User: The target is a SpoIIAA-like protein from Pontibacter.

Target sequence: MAENADNMMVTEFQESSSTLSVRWSDELSVESNQFQETIVALFSEIVEKNVRNLIVSSGTPAGGILTEEVISHFIQHIPDTPLRNIAILESADYLWDYNLLQVIKLLISNYKLPIAVELMKGSAAANKWFASIAQK

Starting minibinder: LNLDDLILLIAILMQVLYQAAKKKEEGKGGNSEEKKEKIKKIKKYMEKLKDEFKKNGIDEEEFKKPIEKLTIKELDKIIKLFEKLLSQ

Folding the sequences together gives this model.
């Protein structure tokens, strides 16, 4: 069960900056139960590793839209995590990247979540942004 | 209006817009009568809530064409969300 979720989602943790990078398989539909399981696992890892910064490689999902279950999980659990900053990396599918950014911004604004989110051209830009926030 | 239901509906609609923009060929307009009726219903609901959409940065005119590209399954999901919101 958990191993299949791990095969569909790859994470890399940079302890020195409390930064977690995540990428999902292009084969994984965001409407699937399997994707839902990766979201639960991701939040568990964020808590377990005390992640402050998340880098999301949005890629081209196999189709579908973020479900009520995923959206609700985000709203309900973000306040219980140490997560503060999300960088969404631009990909070849800029419509999906922009859509994800706008959905997350909608949730942050309406539920007053303690999250900053930005669309970034790459990991170097994301890490520079995280470093600038850490100074202030 | 229930805030959670409204925000969920808006989040789903924002995604519908962007997914429909990716579908270059599926909106040929050869709609079944069932599909046409569901699209009419959604357009009616969108008109009813246009002020709420505008407050949240959603221009309902941007959705009127993309809705026609959706499958019946996707249309049913959206209708259920509208009806849940509006039945309160």
């Amino acid at each position: 069960m958990a191993e299949n979720a791990d095969n569909m989602m790859v994470t890399e943790f940079q302890e020195s900056s409390s930064t977690l990078s995540v990428r999902w398989s292009d084969e994984l539909s965001v409407e699937s139960n399997q994707f839902q399981e990766t979201i639960v696992a991701l939040f568990s890892e964020i808590v377990e590793k005390n992640v402050r910064n998340l880098i999301v490689s949005s890629g081209t999902p196999a189709g579908g839209i973020l479900t009520e279950e995923v959206i609700s999980h985000f709203i309900q659990h973000i306040p219980d995590t140490p997560l503060r900053n999300i960088a969404i990396l631009e990909s070849a599918d800029y419509l999906w990247d922009y859509n994800l950014l706008q959905v997350i911004k909608l949730l942050i604004s309406n539920y007053k979540l303690p999250i900053a989110v930005e669309l970034m051209k790459g990991s170097a830009a994301a890490n520079k942004w995280f470093a600038s926030i850490a100074q202030k | 209006l229930n805030l959670d239901d409204l925000i969920l509906l808006i989040a789903i609609l924002m995604q519908v817009l962007y997914q429909a923009a990716k579908k270059k060929e599926e909106g040929k307009g050869g709609n079944s009568e069932e599909k046409k009726e569901k699209i009419k219903k959604i357009k009616k609901y969108m008109e009813k809530l246009k002020d709420e959409f505008k407050k949240n940065g959603i221009d309902e005119e941007e959705f009127k064409k993309p809705i026609e590209k959706l499958t019946i399954k996707e249309l049913d999901k959206i209708i259920k969300l509208f009806e849940k919101l509006l039945s309160q």

Reply: All structures and binding outcomes here come from computation, and none is measured.

User: The binder's Ile10, in helix 1, rests against target Leu106. Is predicted binding after I10R up, down or flat?

Reply: Down sharply, with no reliable model of the complex. A long, charged arginine is probably a poor partner for the nonpolar leucine.

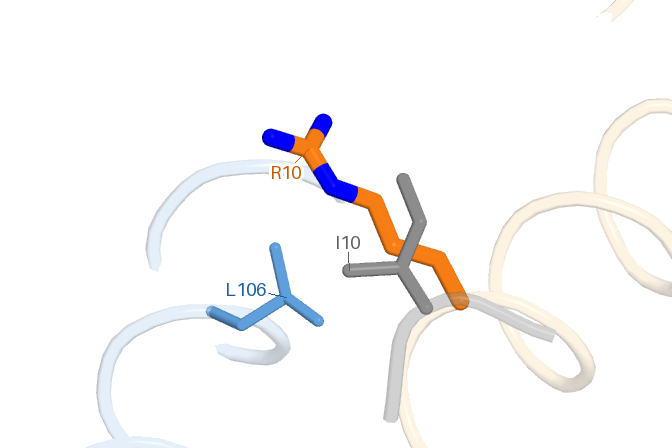
I10R beside target Leu106, with the old side chain in gray, the new one in orange and the target's residues in blue. Dashes in these pictures mark polar contacts in a single prediction; the description keeps to bonds found in a majority of the models.

User: In helix 1, Gln15 contacts target Ile65, Leu66 and Val103 and hydrogen-bonds to the Leu66 backbone. Binder Tyr18 lies against target Leu95 and Asn99, binder Gln19 bonds to the target's Gly64 backbone, and binder Ala21 has no regular partner. Would you expect Q15L/Y18T/Q19M/A21F to help engagement?

Reply: No, it should greatly hinder it, and no convincing pose emerges. Leucine and methionine side chains cannot make the glutamines' hydrogen bonds, a plausible cost, though no replacement is isolated here.

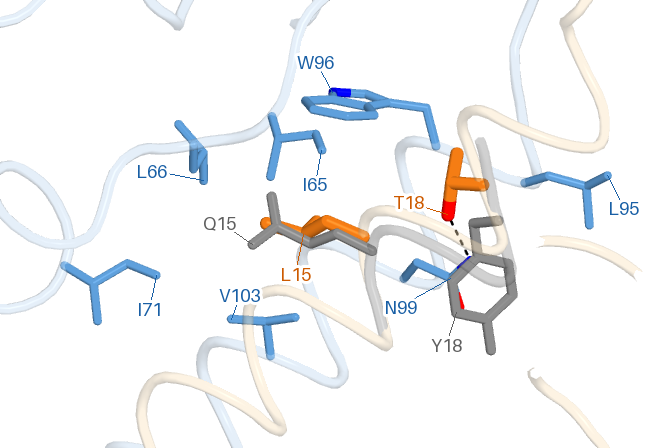
Q15L and Y18T with target Ile65, Leu66, Leu95, Asn99 and Val103.

User: Binder Ile7 meets target Leu106, Asn110 and Tyr111, and binder Ile12 meets target Ile65. The binder's Lys22 forms a salt bridge with target Asp93, while its Lys77, in helix 4, grazes target Ile65. Would I7A/I12L/K22Q/K77H make the complex more or less stable?

Reply: Much less stable, by prediction, with no dependable binding position. Alanine removes most of Ile7's nonpolar bulk and glutamine removes Lys22's charge. Either could matter, as could the other replacements.

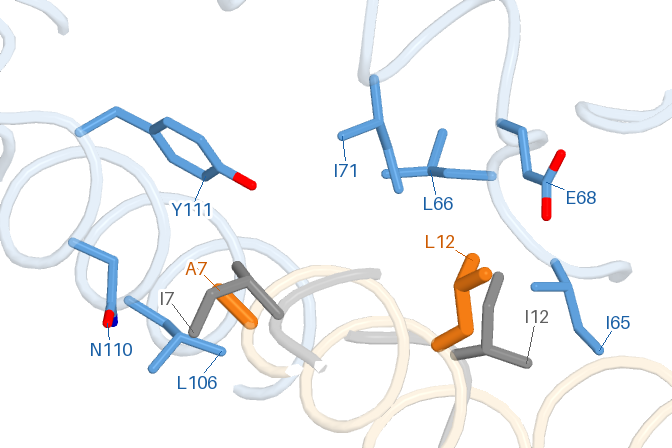
I7A and I12L with target Ile65, Leu106, Asn110 and Tyr111.

User: Ala11, in the binder's first helix, only brushes target Ile71, Val103 and Leu106. Is the A11E variant expected to keep, gain or lose binding?

Reply: It is likely to lose binding. The modelled binder sits differently, with Glu11 against target Ile65. The original nonpolar hollow probably cannot accommodate a larger, charged group.

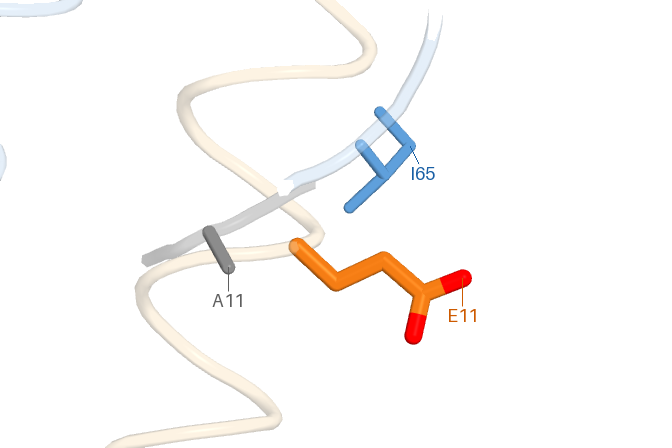
A11E and target Ile65, with the old binder laid onto the new pose.

User: Binder Tyr18 leans on target Leu95 and Asn99. Does Y18N alone make it bind better?

Reply: Yes, predicted binding goes up. Asn18 stays against target Asn99, and binder Lys22 now reaches target Leu95. A compact amide may suit the polar Asn99 and let the helix settle more comfortably than the ring does. This variant becomes the baseline.

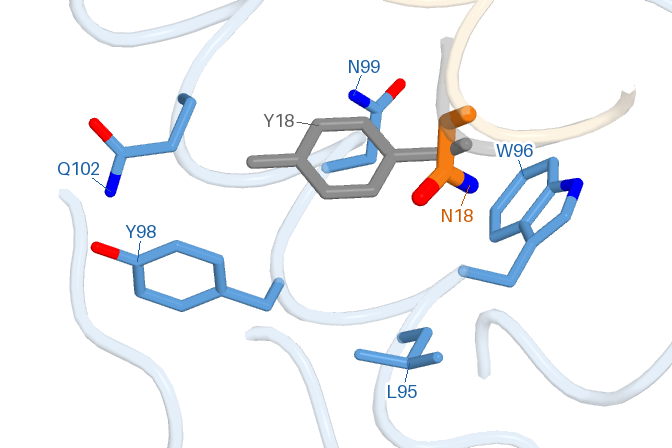
Y18N with target Leu95, Tyr98, Asn99 and Gln102.

User: Binder Gln15 touches target Ile65, Leu66 and Val103, with a hydrogen bond to the Leu66 backbone. Up, down or flat after Q15V?

Reply: Far down in the prediction, and the binder finds no credible placement. Valine is shorter and has no amide, so it presumably gives up both the reach and the hydrogen bond that hold the helix to this target loop.

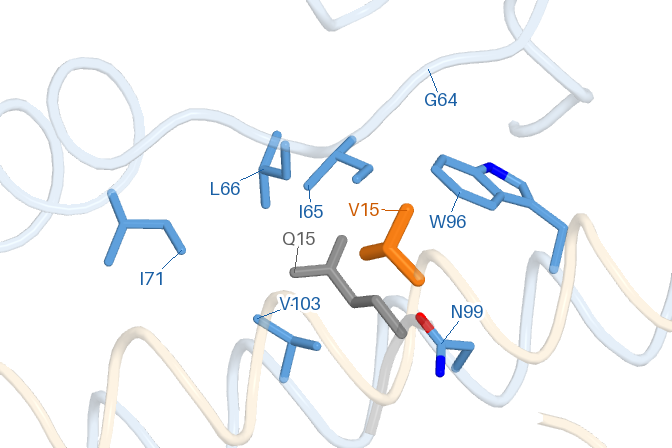
Q15V with target Ile65, Leu66, Asn99 and Val103.

User: Leu8, in helix 1, sits against target Glu68. Would you expect L8T to help the binder engage?

Reply: Yes, it should help. Thr8 still touches target Glu68. Binder Leu3 picks up target Tyr111, and binder Asp4 and Ile7 reach target Ile75. Further along, binder Met14 loses its backbone hydrogen bond to target Asn99 and its contact with Val103, and binder Asn18 stops packing against that asparagine.

The smaller, more polar threonine may be a better neighbour for glutamate and let the start of the helix move closer. L8T joins the baseline.

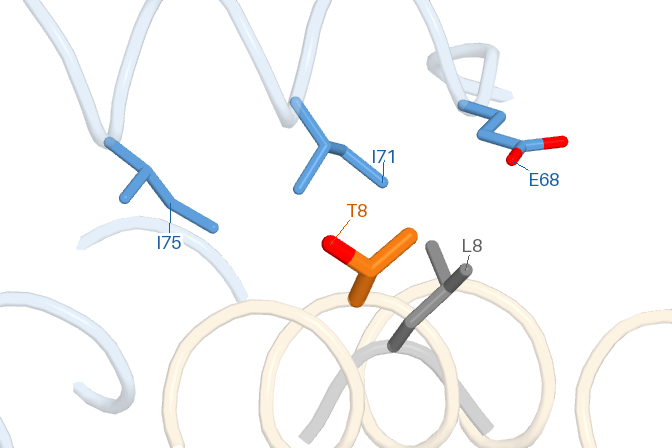
L8T with target Glu68, Ile71 and Ile75.

User: Leu3, near the binder's N-terminus, now contacts target Tyr111. With L3Q, would the complex be more or less stable?

Reply: About equally stable, as modelled. Gln3 keeps that contact and hydrogen-bonds to the backbone of target Asn110. At a probably exposed edge, such a bond may offer little over bonding to water. The baseline keeps leucine.

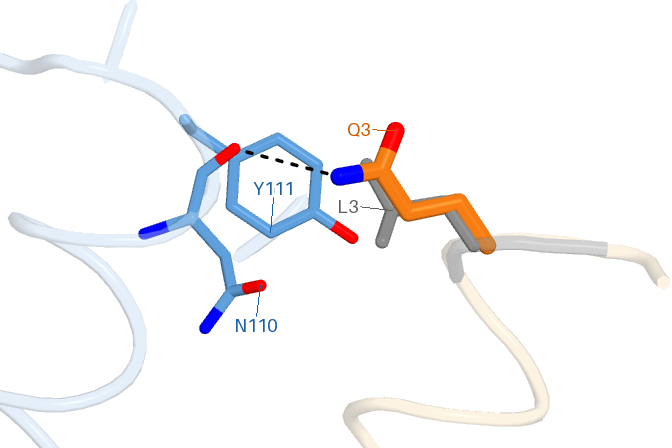
L3Q with target Asn110 and Tyr111.

User: Met14, midway along helix 1, lies against target Gln102. Should the M14I variant keep, gain or lose binding?

Reply: It is likely to keep it. Ile14 touches the same glutamine, suggesting that another medium-sized nonpolar side chain can serve. Methionine stays in the baseline.

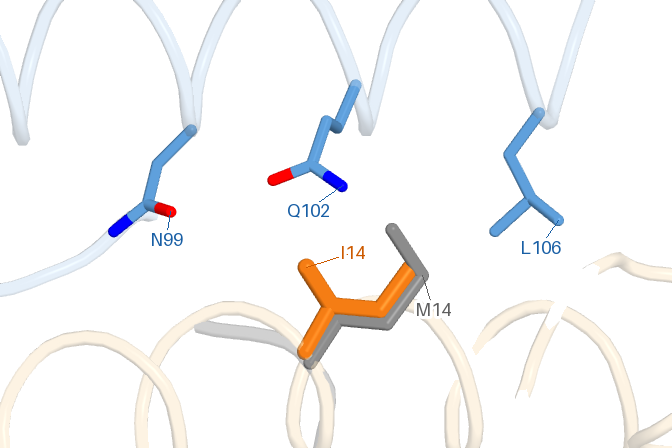
M14I with target Asn99, Gln102 and Leu106.

User: Asn56, in helix 2, contacts target Leu106 and hydrogen-bonds to target Asn110. In this baseline, binder Lys22 has no consistent target contact, nor do Pro66 in helix 3 and Glu74 in helix 4. Does K22Y/N56Y/P66A/E74Q improve binding?

Reply: Yes, computed binding rises. Tyr22 rests on target Leu95, while Tyr56 covers target Leu106 and Asn110 and retains the hydrogen bond. Ala66 and Gln74 remain out of contact. Binder Asn18 gains target Tyr98, and binder Gln19 loses its bond to the target's Gly64 backbone.

Aromatic rings covering leucines offer a plausible explanation, but the credit belongs to the set. All four replacements enter the baseline.

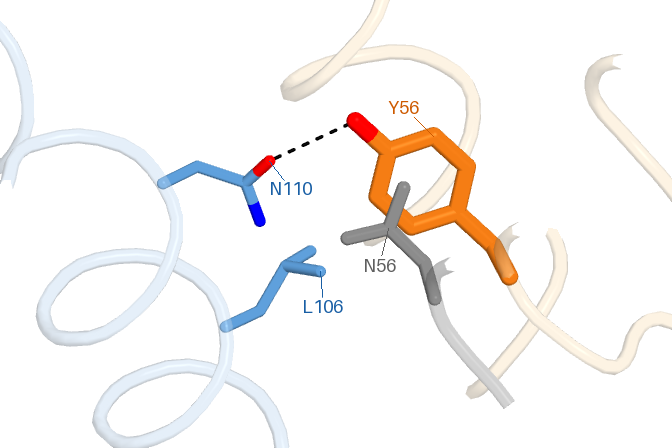
N56Y with target Leu106 and Asn110.

User: Leu81, in helix 4, touches target Glu68. Up, down or flat after L81V?

Reply: Predicted to be flat, so it is not carried forward. Val81 still touches target Glu68, which gains a salt bridge with binder Lys80. Binder Ile12 moves from target Thr67 and Ile71 to Glu68, and binder Ala11 meets target Val103. These shifts may cancel out.

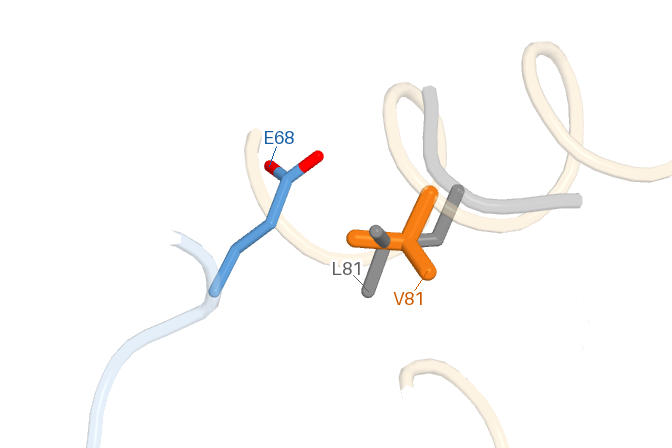
L81V beside target Glu68.

User: Binder Ile7 sits among target Ile75, Leu106, Asn110 and Tyr111. Binder Gln15 contacts target Ile65, Leu66, Asn99 and Val103 and makes its hydrogen bond. The binder's Lys23 skims target Leu95, and its Leu81 touches target Glu68. Would you expect I7Q/Q15F/K23F/L81H to help?

Reply: No, it should hinder engagement severely, and the model gives no trustworthy pose. Losing the Gln15 amide is a suspect, given Q15V, and so is a polar group in Ile7's largely nonpolar niche. Their effects cannot be separated.

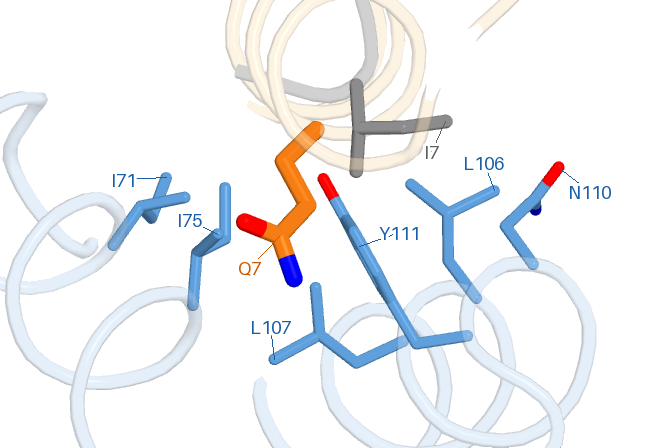
I7Q with target Ile75, Leu106, Asn110 and Tyr111, the variant laid onto the earlier design's pose.

User: Binder Leu3 still lies against target Tyr111. Would L3Q on the present baseline make the complex more or less stable?

Reply: The prediction is again about equally stable. Gln3 now touches and hydrogen-bonds to target Asn110 in place of the Tyr111 contact. Swapping partners to so little effect suggests an undemanding position, and leucine remains.

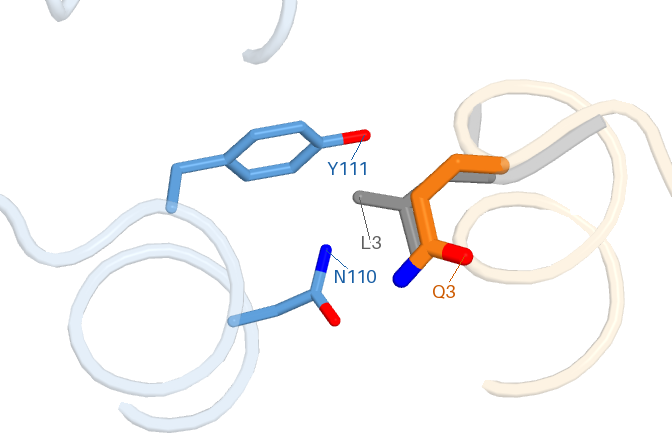
L3Q with target Asn110 and Tyr111.

User: Binder Gln15 bonds to the target's Leu66 backbone and also reaches Ile65, Asn99 and Val103. Is Q15N expected to keep, gain or lose binding?

Reply: It is likely to lose binding, though less drastically than Q15V. Asn15 retains target Ile65, Leu66 and the hydrogen bond, and its own backbone bonds to target Asn99, but it no longer packs against Asn99 or Val103.

The binder's Ala11, Val16 and Asn18 gain target Val103, Ile65 and Asn99 respectively, while its Ile12 loses target Thr67. The amide seems to preserve the anchor, with glutamine's extra length giving the better fit.

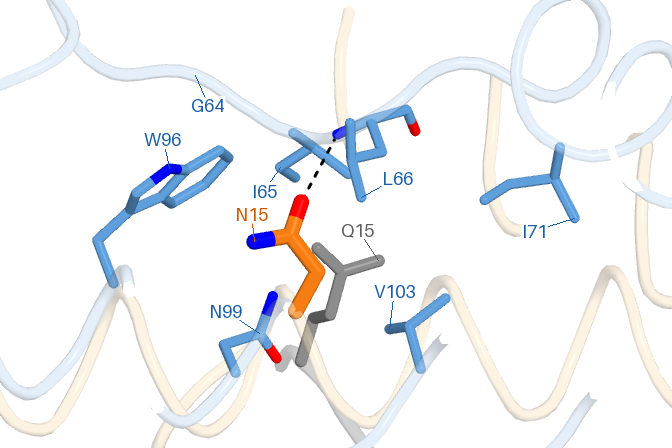
Q15N with target Ile65, Leu66, Asn99 and Val103.

User: Binder Ile10 contacts target Leu106, and binder Gln19 contacts target Leu95. Binder Asn18 touches target Tyr98 and hydrogen-bonds to Asn99 and Gln102, while binder Tyr56 covers target Leu106 and Asn110, bonding to the latter. Does I10F/N18T/Q19Y/Y56H bind better?

Reply: No, it is predicted to bind worse. Tyr19 finds target Ile65 and Asn99, but the others make only glancing contact: Phe10 with target Leu106, Thr18 with Leu95 and Asn99, and His56 with Leu106 and Asn110. The lost hydrogen bonds and looser cover over Leu106 may both contribute.

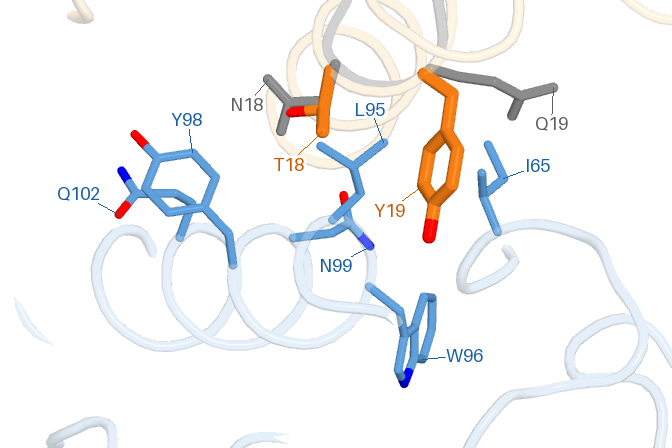
Q19Y and N18T with target Ile65, Leu95, Asn99 and Gln102.

User: Binder Gln15 lies between the target's Ile65 and Leu66 on one side and Asn99 and Val103 on the other. Up, down or flat after Q15W?

Reply: Steeply down, as computed, with no well-defined complex. The rigid indole is probably too bulky and badly shaped to reproduce the amide's hydrogen bond. Together with valine and asparagine, it suggests that both size and chemistry matter here.

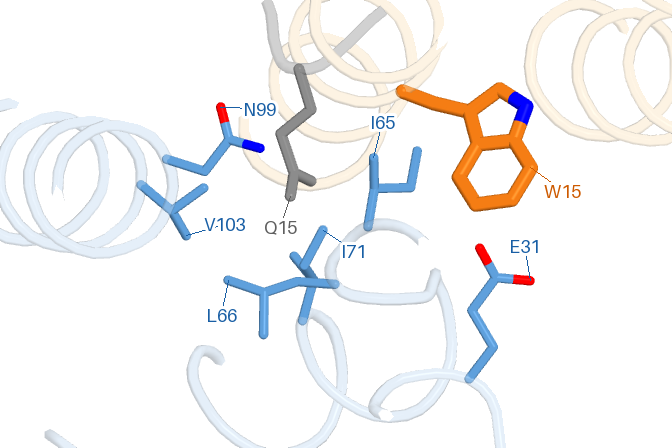
Q15W with target Ile65, Leu66, Asn99 and Val103, the variant laid onto the earlier design's pose.

User: Ile12, in helix 1, nestles against target Thr67 and Ile71. Would you expect I12W to help engagement?

Reply: No, it should hinder it. Trp12 contacts target Ile65 and Glu68 instead. The large ring apparently cannot occupy isoleucine's spot, and its new partners do not seem to compensate.

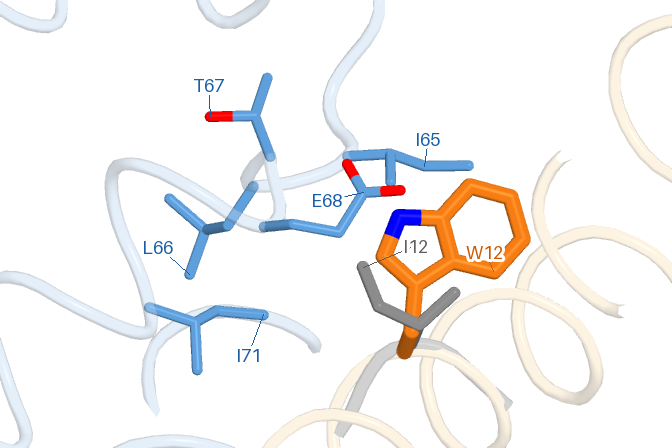
I12W with target Ile65, Thr67, Glu68 and Ile71.

User: With binder Leu3 against target Tyr111, would L3V make the complex more or less stable?

Reply: About equally stable in the model. Val3 still reaches the tyrosine, which fits the tolerance seen with glutamine. The baseline is unchanged.

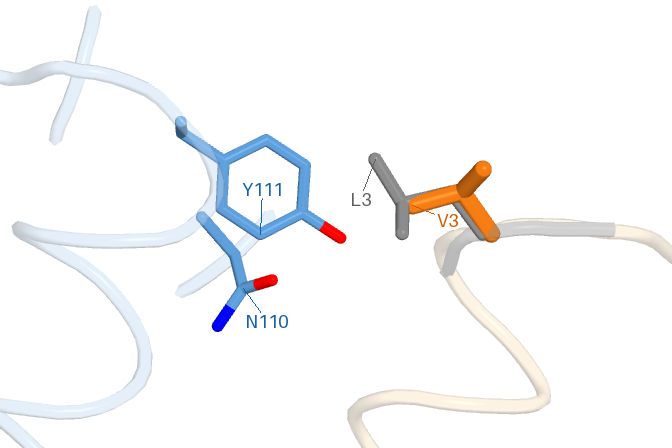
L3V with target Asn110 and Tyr111.

User: Binder Leu3 touches target Tyr111, and binder Asp4 contacts target Ile75 and hydrogen-bonds to Gln76 and Tyr111. The binder's Val16 grazes target Ile65, and its Tyr22 rests on target Leu95. Should L3I/D4A/V16A/Y22F keep, gain or lose binding?

Reply: It is likely to lose a great deal. Phe22 holds on to target Leu95, but Ile3 only brushes target Tyr111, Ala4 scarcely reaches target Ile75 and Tyr111, and Ala16 has no lasting contact. Removing Asp4's hydrogen bonds is a reasonable explanation, although D4A is not tested alone.

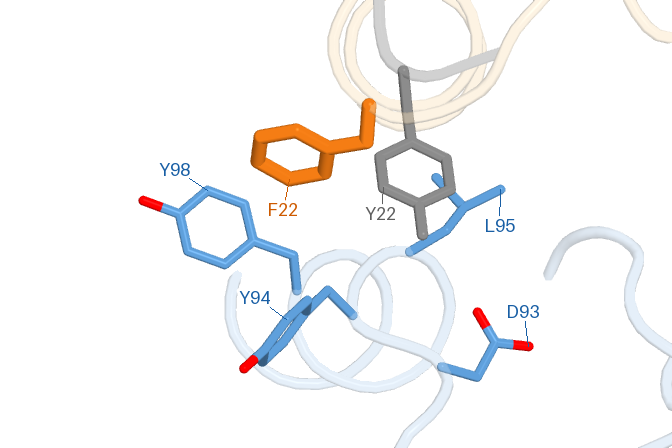
Y22F with target Asp93, Tyr94, Leu95 and Tyr98.

User: Which design is best overall, and what does this target want from a binder?

Reply: The best carries L8T/Y18N/K22Y/N56Y/P66A/E74Q. Its interface is confidently modelled, and it is predicted to bind far better than the starting design.

Its sequence is: LNLDDLITLIAILMQVLNQAAYKKEEGKGGNSEEKKEKIKKIKKYMEKLKDEFKKYGIDEEEFKKAIEKLTIKQLDKIIKLFEKLLSQ

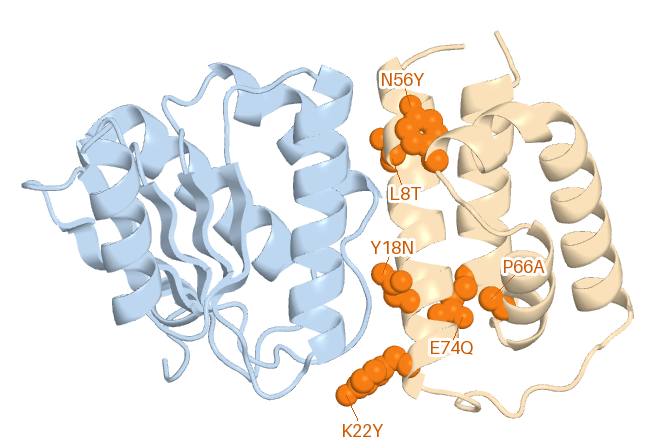
The whole final complex, with the target in pale blue, the binder in pale orange and the side chains that differ from the start as orange spheres.

The predictions favor an interface carried by the binder's first helix and anchored by Gln15, whose amide reaches the target's Leu66 backbone. Around it they favor nonpolar side chains of modest size: Ile10 on target Leu106, a small Ala11 by target Ile71, Ile12 against target Thr67 and Ile71, and methionine or isoleucine at 14 by target Gln102.

Beside polar target residues, smaller polar side chains fare better than the bulky originals, with Thr8 next to target Glu68 and Asn18 bonding to target Asn99 and Gln102. Variants with several replacements also support, less directly, Asp4 bonding to target Gln76 and Tyr111, Ile7 by target Ile75 and Leu106, and tyrosines at 22 and 56 over target Leu95 and Leu106. Binder positions 3 and 81 tolerate the single replacements tried.

The predictions argue against arginine at binder position 10, glutamate at 11 and tryptophan at 12, and against shortening Gln15 or exchanging its amide for a nonpolar or aromatic group.